Side-chain swaps in a nanobody designed against a Listeria protein

The target is a phosphotyrosine protein phosphatase I domain-containing protein from Listeria: MNVLFVCTGNTCRSPLAEKILQDLRPDLDVRSAGTRALDGDAISGNSRQILAQMNLPTTHQAKKVTEADIDWADQIYVMTQKHQVELKSLFPKASDKIQLISEDKTDIPDPYGGSIEQYEITYYELKSAISERFL

The starting nanobody, numbered sequentially along its chain, is: EVQLLESGGGEVQPGGSLRLSCAASGFTVDDYDMSWYRQAPGKQREWVSVIRTSGRTLYAESVKGRFTISRDNAKNTLYLQMSSLRAEDTAVYYCAREPTRRGSSGGPSWGQGTLVTVKP

Structure prediction before any mutation:
């Protein structure tokens, strides 16, 4: 099963989600991308630090989401309702497979510009949401 | 065998306080990141708080300033001190041992939960 996580920059939230799910379900094919990512951008320093602290792989290059990524995915998870609206608008034929990662439809806030503590909270929120869907 | 046994739940008035306990066996609580989660009726289980092996504590925004996580290594027990309780805090509260291994983890190890009811 092919799973795609999408956030804005693919440097803060969706790389965390990708590495979390890869660790919990190594049998799945998992990717991440961003609606406004710059290809080849490094993962944010805080997200890299969180992954290292959790003994997860820290390697990542940002990627802007493409139609090929959308077609590849069996399920697409986004971080916020704004992401969901934007991505469904860009790829309307894929609307049925685009969902918020939180089943209770709450947003995962953008930690960009925040402290390491805010990134740690984001990690645990993502891990909780991912665990409920995939475990 | 890893076991987690929660206790201390009950009925309380809004603004009240409760202390939850989680007695652990089969492992040492300070060797793992230890968390509290909660599940309200009809909702998914959500993360509440963690105490990391380093002793650092983190809280979900909804409980920050009202809840305090701690552990007693001599009793091998995790605690959640809850104060200023609100109706929206009504849930089954679960103690969890977070996984430390990569690759083959099935997620946290869970207790059976203890019910906290905050009456209107």
């Amino acid at each position: 099963m092919n799973v795609l996580f999408v956030c804005t920059g693919n440097t803060c939230r969706s790389p965390l989600a990708e590495k979390i799910l890869q660790d919990l379900r190594p049998d799945l094919d998992v990717r991440s991308a961003g609606t406004r990512a710059l290809d080849g951008d490094a993962i944010s320093g805080n997200s890299r630090q969180i992954l290292a602290q959790m003994n997860l792989p820290t390697t990542h290059q940002a990627k802007k989401v493409t139609e090929a990524d959308i077609d590849w995915a069996d399920q697409i998870y986004v971080m916020t309702q704004k992401h969901q609206v934007e991505l469904k608008s860009l790829f309307p034929k894929a609307s049925d497979k685009i969902q918020l990662i939180s089943e209770d439809k709450t947003d995962i806030p953008d930690p960009y510009g925040g402290s390491i503590e805010q990134y740690e909270i984001t990690y645990y929120e993502l891990k909780s949401a991912i665990s409920e869907r995939f475990l | 065998e890893v076991q987690l046994l929660e206790s201390g739940g009950g009925e309380v008035q809004p603004g009240g306080s409760l202390r939850l306990s989680c007695a652990a066996s089969g492992f040492t609580v300070d060797d793992y990141d230890m968390s509290w989660y909660r599940q309200a009726p009809g909702k998914q289980r959500e993360w509440v708080s963690v105490i990391r092996t380093s002793g650092r504590t983190l809280y979900a925004e909804s409980v920050k300033g009202r809840f305090t996580i701690s552990r007693d290594n001599a009793k091998n027990t995790l605690y959640l001190q809850m104060s200023s309780l609100r109706a929206e805090d009504t849930a089954v509260y679960y103690c969890a041992r977070e996984p430390t291994r990569r690759g083959s983890s099935g997620g946290p190890s869970w207790g059976q939960g203890t019910l906290v009811t905050v009456k209107p």

All structures and binding outcomes here are computed predictions, and none comes from an experiment.

The first mutant changes glutamate 98 to aspartate in the binder's CDR3, and it underperforms the starting design in silico. The glutamate forms a salt bridge with target Lys127, whereas the mutant cannot be placed reliably. Aspartate keeps the charge but is shorter, and may reach poorly from this loop. The starting sequence remains the working design.

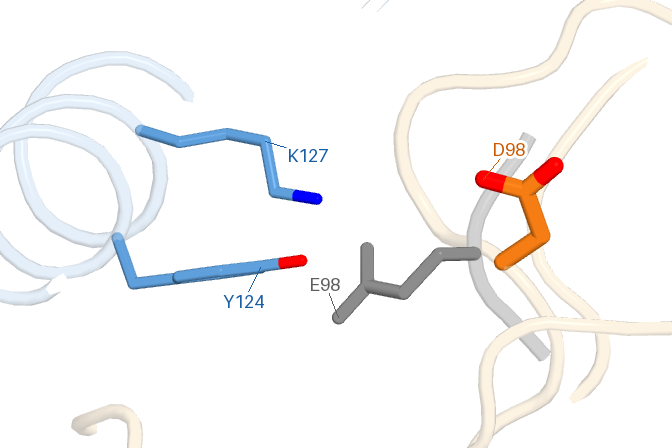
Glutamate 98 to aspartate, with the old side chain gray, the new one orange, and target Tyr124 and Lys127 blue. Each close-up shows one of several predicted models, with close polar atoms joined by dashes; some don't hold up in repeat predictions, and the text doesn't count them.

Swapping arginine 52 to methionine in CDR2 weakens the modelled interaction. The arginine hydrogen-bonds to target Gln53, rests against Met54 and pairs with Glu120. No dependable binding mode emerges for the mutant, plausibly because methionine cannot replace the polar contacts.

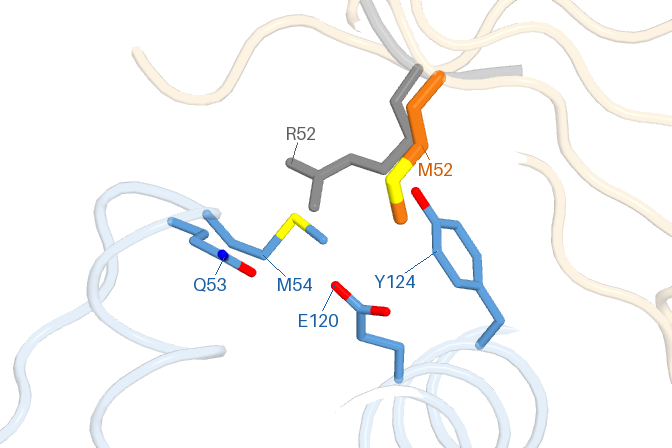
Arginine 52 to methionine, with target Gln53, Met54, Glu120 and Tyr124.

Changing arginine 102 to glutamate in CDR3 is predicted to be severely damaging. The arginine lies against target Asn55 and Leu56 and hydrogen-bonds to the Asn55 backbone. The mutant's placement is uncertain, but glutamate cannot donate that bond, and its charge may suit this acidic surface poorly.

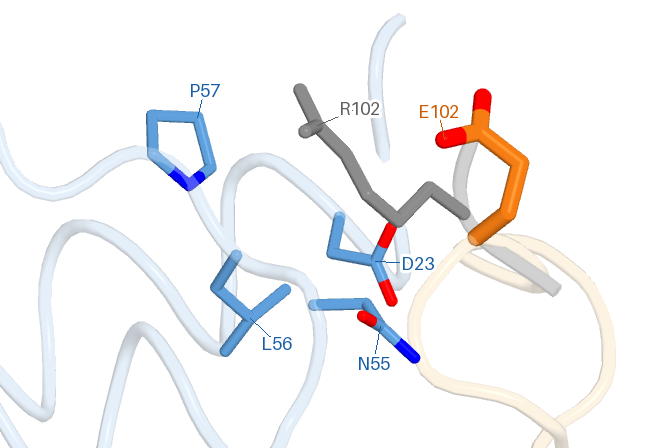
Arginine 102 to glutamate, overlaid on the earlier pose, with target Asp23, Asn55, Leu56 and Pro57.

With aspartate 33 to valine in CDR1, arginine 56 to asparagine in CDR2 and glycine 106 to valine in CDR3, the modelled interface deteriorates sharply. Asp33 hydrogen-bonds to target Tyr124, Arg56 pairs with target Glu120, and Gly106 grazes target Leu135. The mutant has no reliable pose. Removing the charged groups may matter, though no swap can be blamed individually.

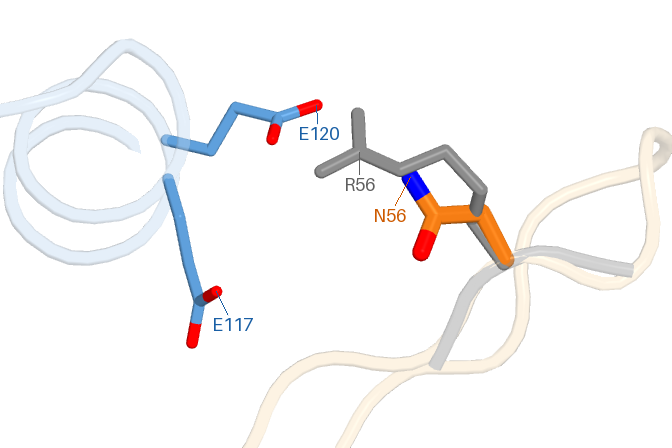
Arginine 56 to asparagine, overlaid on the earlier pose, with target Glu117 and Glu120.

A mutant combining valine 50 to asparagine and arginine 52 to histidine in CDR2 with threonine 100 to serine in CDR3 greatly underperforms in silico. Val50 sits against target Tyr124, while Thr100 only brushes target Asn55. The new arrangement is uncertain, but it may suffer from losing both valine's nonpolar surface and arginine's reach to target Glu120.

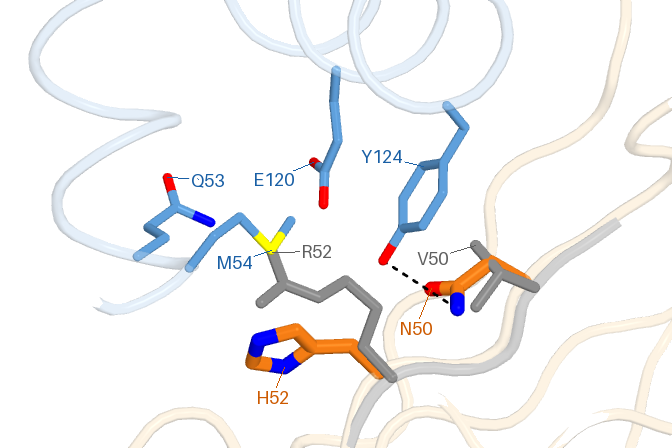
Arginine 52 to histidine and valine 50 to asparagine, with target Gln53, Met54, Glu120 and Tyr124.

Swapping glycine 107 to phenylalanine in CDR3 improves the modelled interface, and this mutant becomes the working design. Glycine scarcely reaches target Leu24 and Leu135, whereas the ring settles against both, along with Ser131 and Phe134. The backbone of binder Gly106 also gains a hydrogen bond to target Lys127. Covering this largely hydrophobic patch apparently outweighs the losses: Arg52's packing against target Met54, Arg102's against target Asn55, and Gly103's backbone bond to target Asp23.

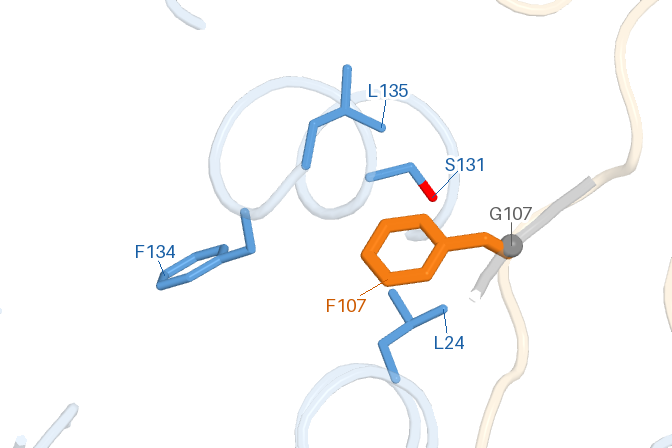
Glycine 107 to phenylalanine, with target Leu24, Ser131, Phe134 and Leu135.

Together, threonine 100 to serine, arginine 101 to histidine and serine 105 to glycine in CDR3 are predicted to be damaging. The backbone hydrogen bond to target Asn55 passes from position 100 to His101, and the Gly105 backbone bonds to target Asp23. However, the binder shifts and Gly106 loses its bond to target Lys127, which may outweigh the gain.

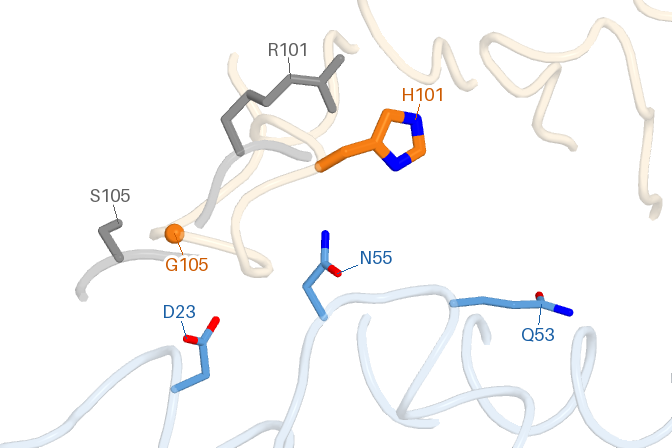
Arginine 101 to histidine and serine 105 to glycine, with target Asp23, Gln53 and Asn55.

Made alone, arginine 101 to histidine underperforms the working design in silico. Arginine has no persistent partner on the target, while histidine lies against target Met54 and Asn55. The added contacts do not explain the decline.

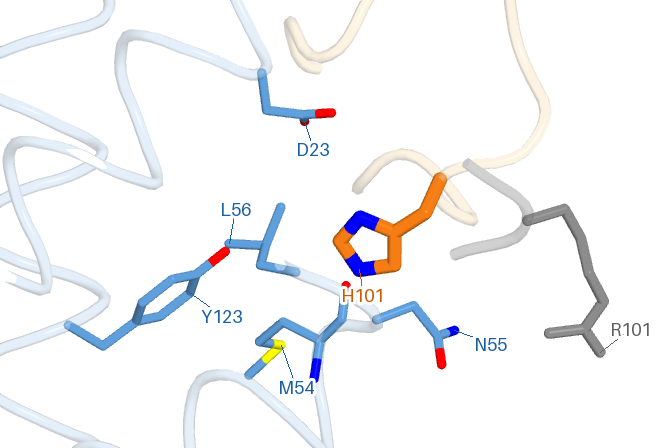
Arginine 101 to histidine, with target Asp23, Met54, Asn55, Leu56 and Tyr123.

When glutamate 98 to aspartate is tried with Phe107 present, the modelled interaction gets weaker. Here glutamate only skims target Tyr124 and Lys127, and aspartate skims just Tyr124, again suggesting insufficient reach.

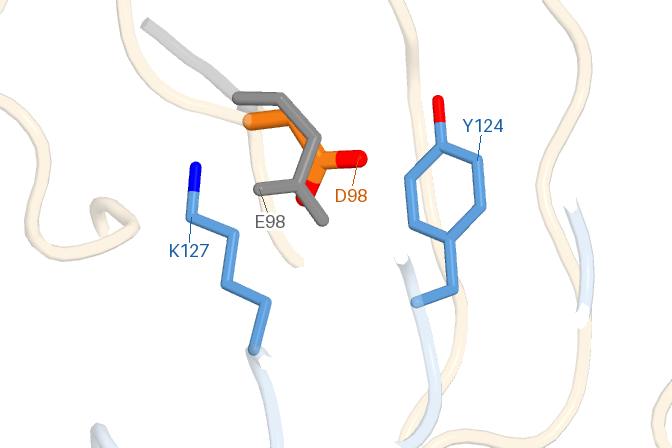
Glutamate 98 to aspartate, with target Tyr124 and Lys127.

The next mutant carries aspartate 33 to asparagine, arginine 56 to asparagine and phenylalanine 107 to valine, and its modelled interface deteriorates. Position 33 loses its hydrogen bond to target Tyr124, position 56 loses its salt bridge to target Glu120, and valine hardly meets the hydrophobic patch. Binder Arg52 also gives up its bond to target Gln53, and Leu58 its packing against target Tyr124. Any of these losses could contribute.

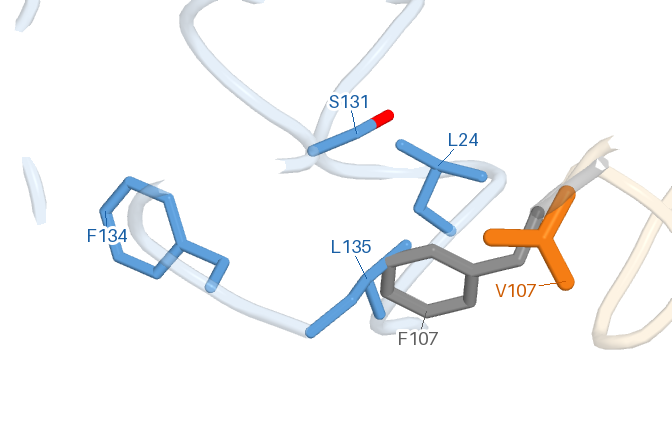
Phenylalanine 107 to valine, with target Leu24, Ser131, Phe134 and Leu135.

Changing serine 105 to lysine in CDR3 is predicted to be damaging. Both residues merely brush target Asp23, so the added charge finds no salt bridge. The contacts leave the decline unexplained.

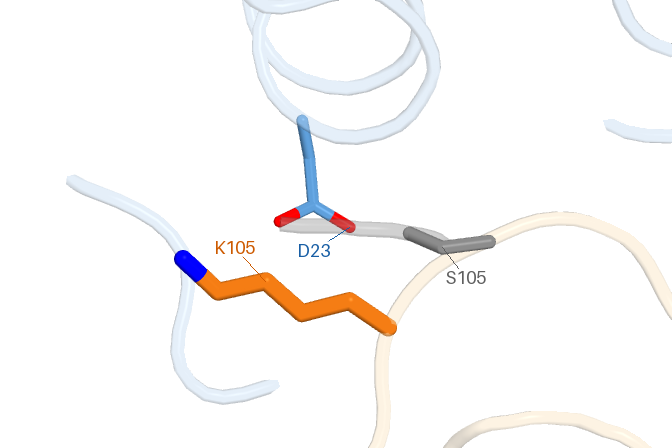
Serine 105 to lysine, with target Asp23.

Combining aspartate 33 to isoleucine, leucine 58 to tyrosine and glutamate 98 to tyrosine makes the modelled interaction much weaker. Leu58, in CDR2, fits against target Glu117, Glu120 and Tyr124, and the other swapped residues also border Tyr124. No trustworthy pose results, perhaps because bulkier side chains crowd that tyrosine while Asp33's hydrogen bond is removed.

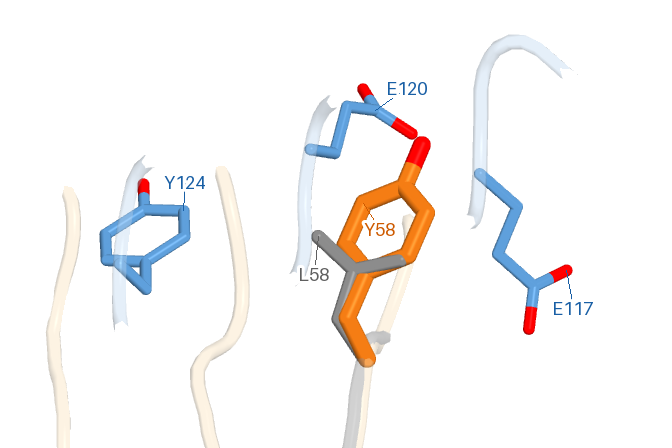
Leucine 58 to tyrosine, overlaid on the earlier pose, with target Glu117, Glu120 and Tyr124.

A mutant with aspartate 33 to proline, valine 50 to leucine and serine 104 to lysine underperforms by a wide margin in silico. It cannot be positioned with confidence. Ser104, in CDR3, has no lasting target contact in this comparison, so the swaps beside target Tyr124 are likelier causes, though neither is isolated.

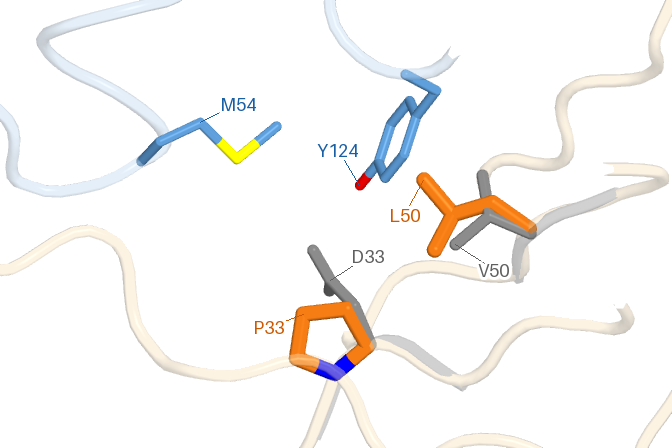
Valine 50 to leucine and aspartate 33 to proline, overlaid on the earlier pose, with target Met54 and Tyr124.

Aspartate 33 to histidine, valine 50 to isoleucine and proline 108 to serine are jointly predicted to be highly damaging. Pro108, in CDR3, only grazes target Ser131, while Asp33 and Val50 engage target Tyr124. Without a reliable mutant structure, a disturbed fit around that tyrosine is only one possible explanation.

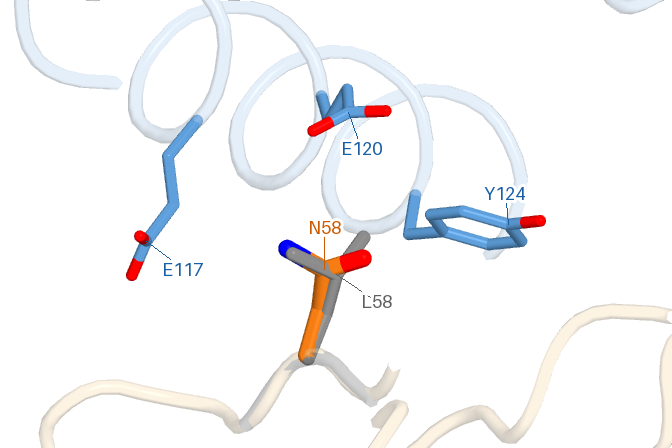
Leucine 58 to asparagine, overlaid on the earlier pose, with target Glu117, Glu120 and Tyr124.

Tried just before that triple mutant, leucine 58 to asparagine alone makes the modelled interface deteriorate steeply. Leucine's packing against target Glu117, Glu120 and Tyr124 gives way to an uncertain pose. Asparagine is similar in size but polar, which suggests that nonpolar surface matters here.

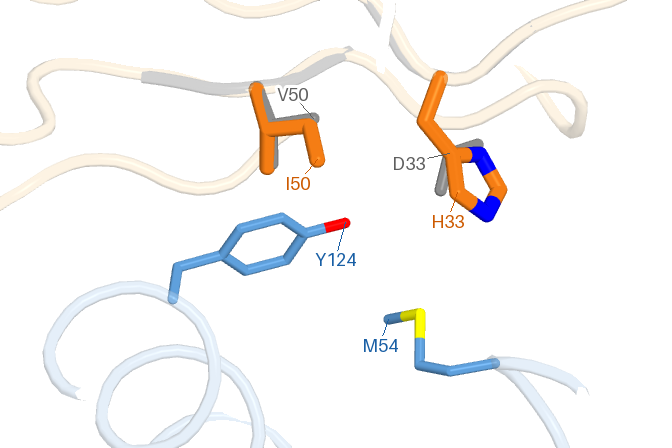
Aspartate 33 to histidine and valine 50 to isoleucine, overlaid on the earlier pose, with target Met54 and Tyr124.

With leucine 58 to histidine, serine 104 to aspartate and phenylalanine 107 to isoleucine, the modelled interaction gets far weaker. The mutant finds no convincing placement. It may disturb both Leu58's seat beside target Tyr124 and Phe107's cover over the hydrophobic patch, but the effects cannot be separated.

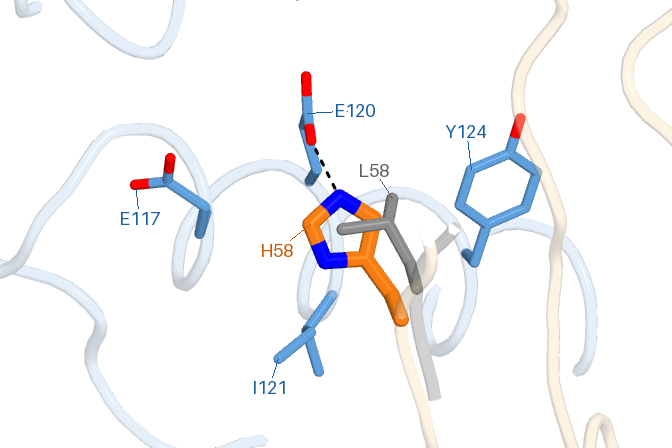
Leucine 58 to histidine, with target Glu117, Glu120, Ile121 and Tyr124.

A CDR3 mutant with glutamate 98 to aspartate, proline 99 to glycine and arginine 101 to histidine greatly outperforms the working design in silico and replaces it. Asp98 forms a salt bridge with target Lys127, which Glu98 and Pro99 only skim, while Gly99 and His101 make no steady contact. Binder Phe107 adds packing against target Arg25, and framework Trp110 against target Leu135. The swaps at 98 and 101 each underperform alone, so glycine's flexibility may let the loop accommodate them, although that swap is never tested by itself.

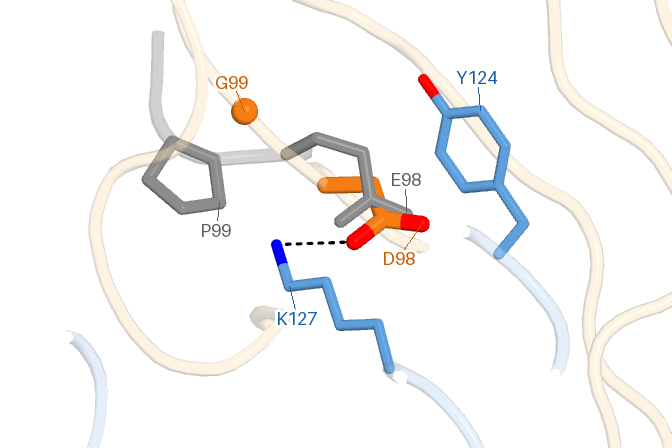
Glutamate 98 to aspartate and proline 99 to glycine, with target Tyr124 and Lys127.

Swapping arginine 52 to lysine, glycine 103 to methionine and serine 104 to aspartate is predicted to be severely damaging. Lysine keeps the salt bridge to target Glu120 and bonds to Tyr124, but loses Gln53 and Met54. In CDR3, Ser104's packing against target Met54 disappears, and Met103 finds no partner. A new backbone bond from binder Arg45 to target Ser128 apparently does not compensate.

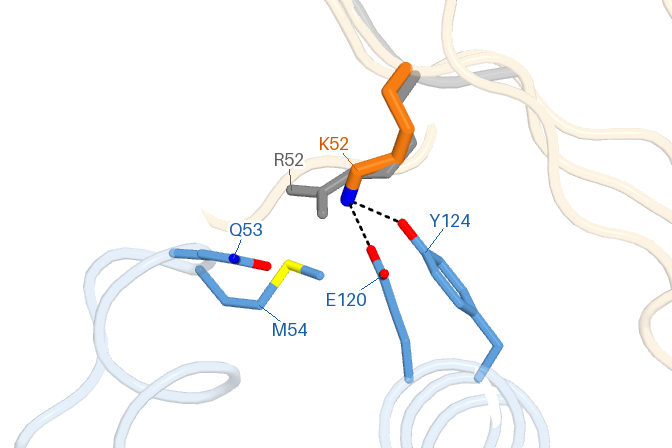
Arginine 52 to lysine, with target Gln53, Met54, Glu120 and Tyr124.

The best design carries Asp98, Gly99, His101 and Phe107, has a confidently predicted interface, and far outperforms the start in silico: EVQLLESGGGEVQPGGSLRLSCAASGFTVDDYDMSWYRQAPGKQREWVSVIRTSGRTLYAESVKGRFTISRDNAKNTLYLQMSSLRAEDTAVYYCARDGTHRGSSGFPSWGQGTLVTVKP

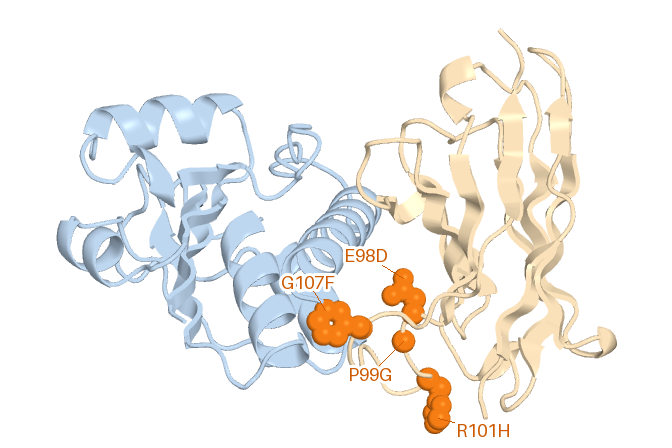
The final complex, with the target pale blue, the binder pale orange, and side chains that differ from the start as orange spheres.

The predictions favor a binder that surrounds target Tyr124 with a hydrogen-bonding aspartate at 33 and aliphatic side chains at 50 and 58. They favor positive charges facing the acids of the same helix, with binder Arg52 and Arg56 at target Glu120 and binder Lys64 at target Glu117. The framework extends this surface, placing Trp47 against target Ile121 and Tyr124 and Arg45 against target Glu132, though no swap tests the framework.

In CDR3, they favor an aromatic ring at 107 over target Leu24, Phe134 and Leu135, and an acid at 98 that reaches target Lys127, with aspartate preferred only alongside Gly99 and His101. They disfavor a polar residue at 58, charge reversal at 102, lysine at 105 and replacement of Arg52. Combined swaps also argue, less directly, against altering Asp33 or Val50 and against shrinking Phe107.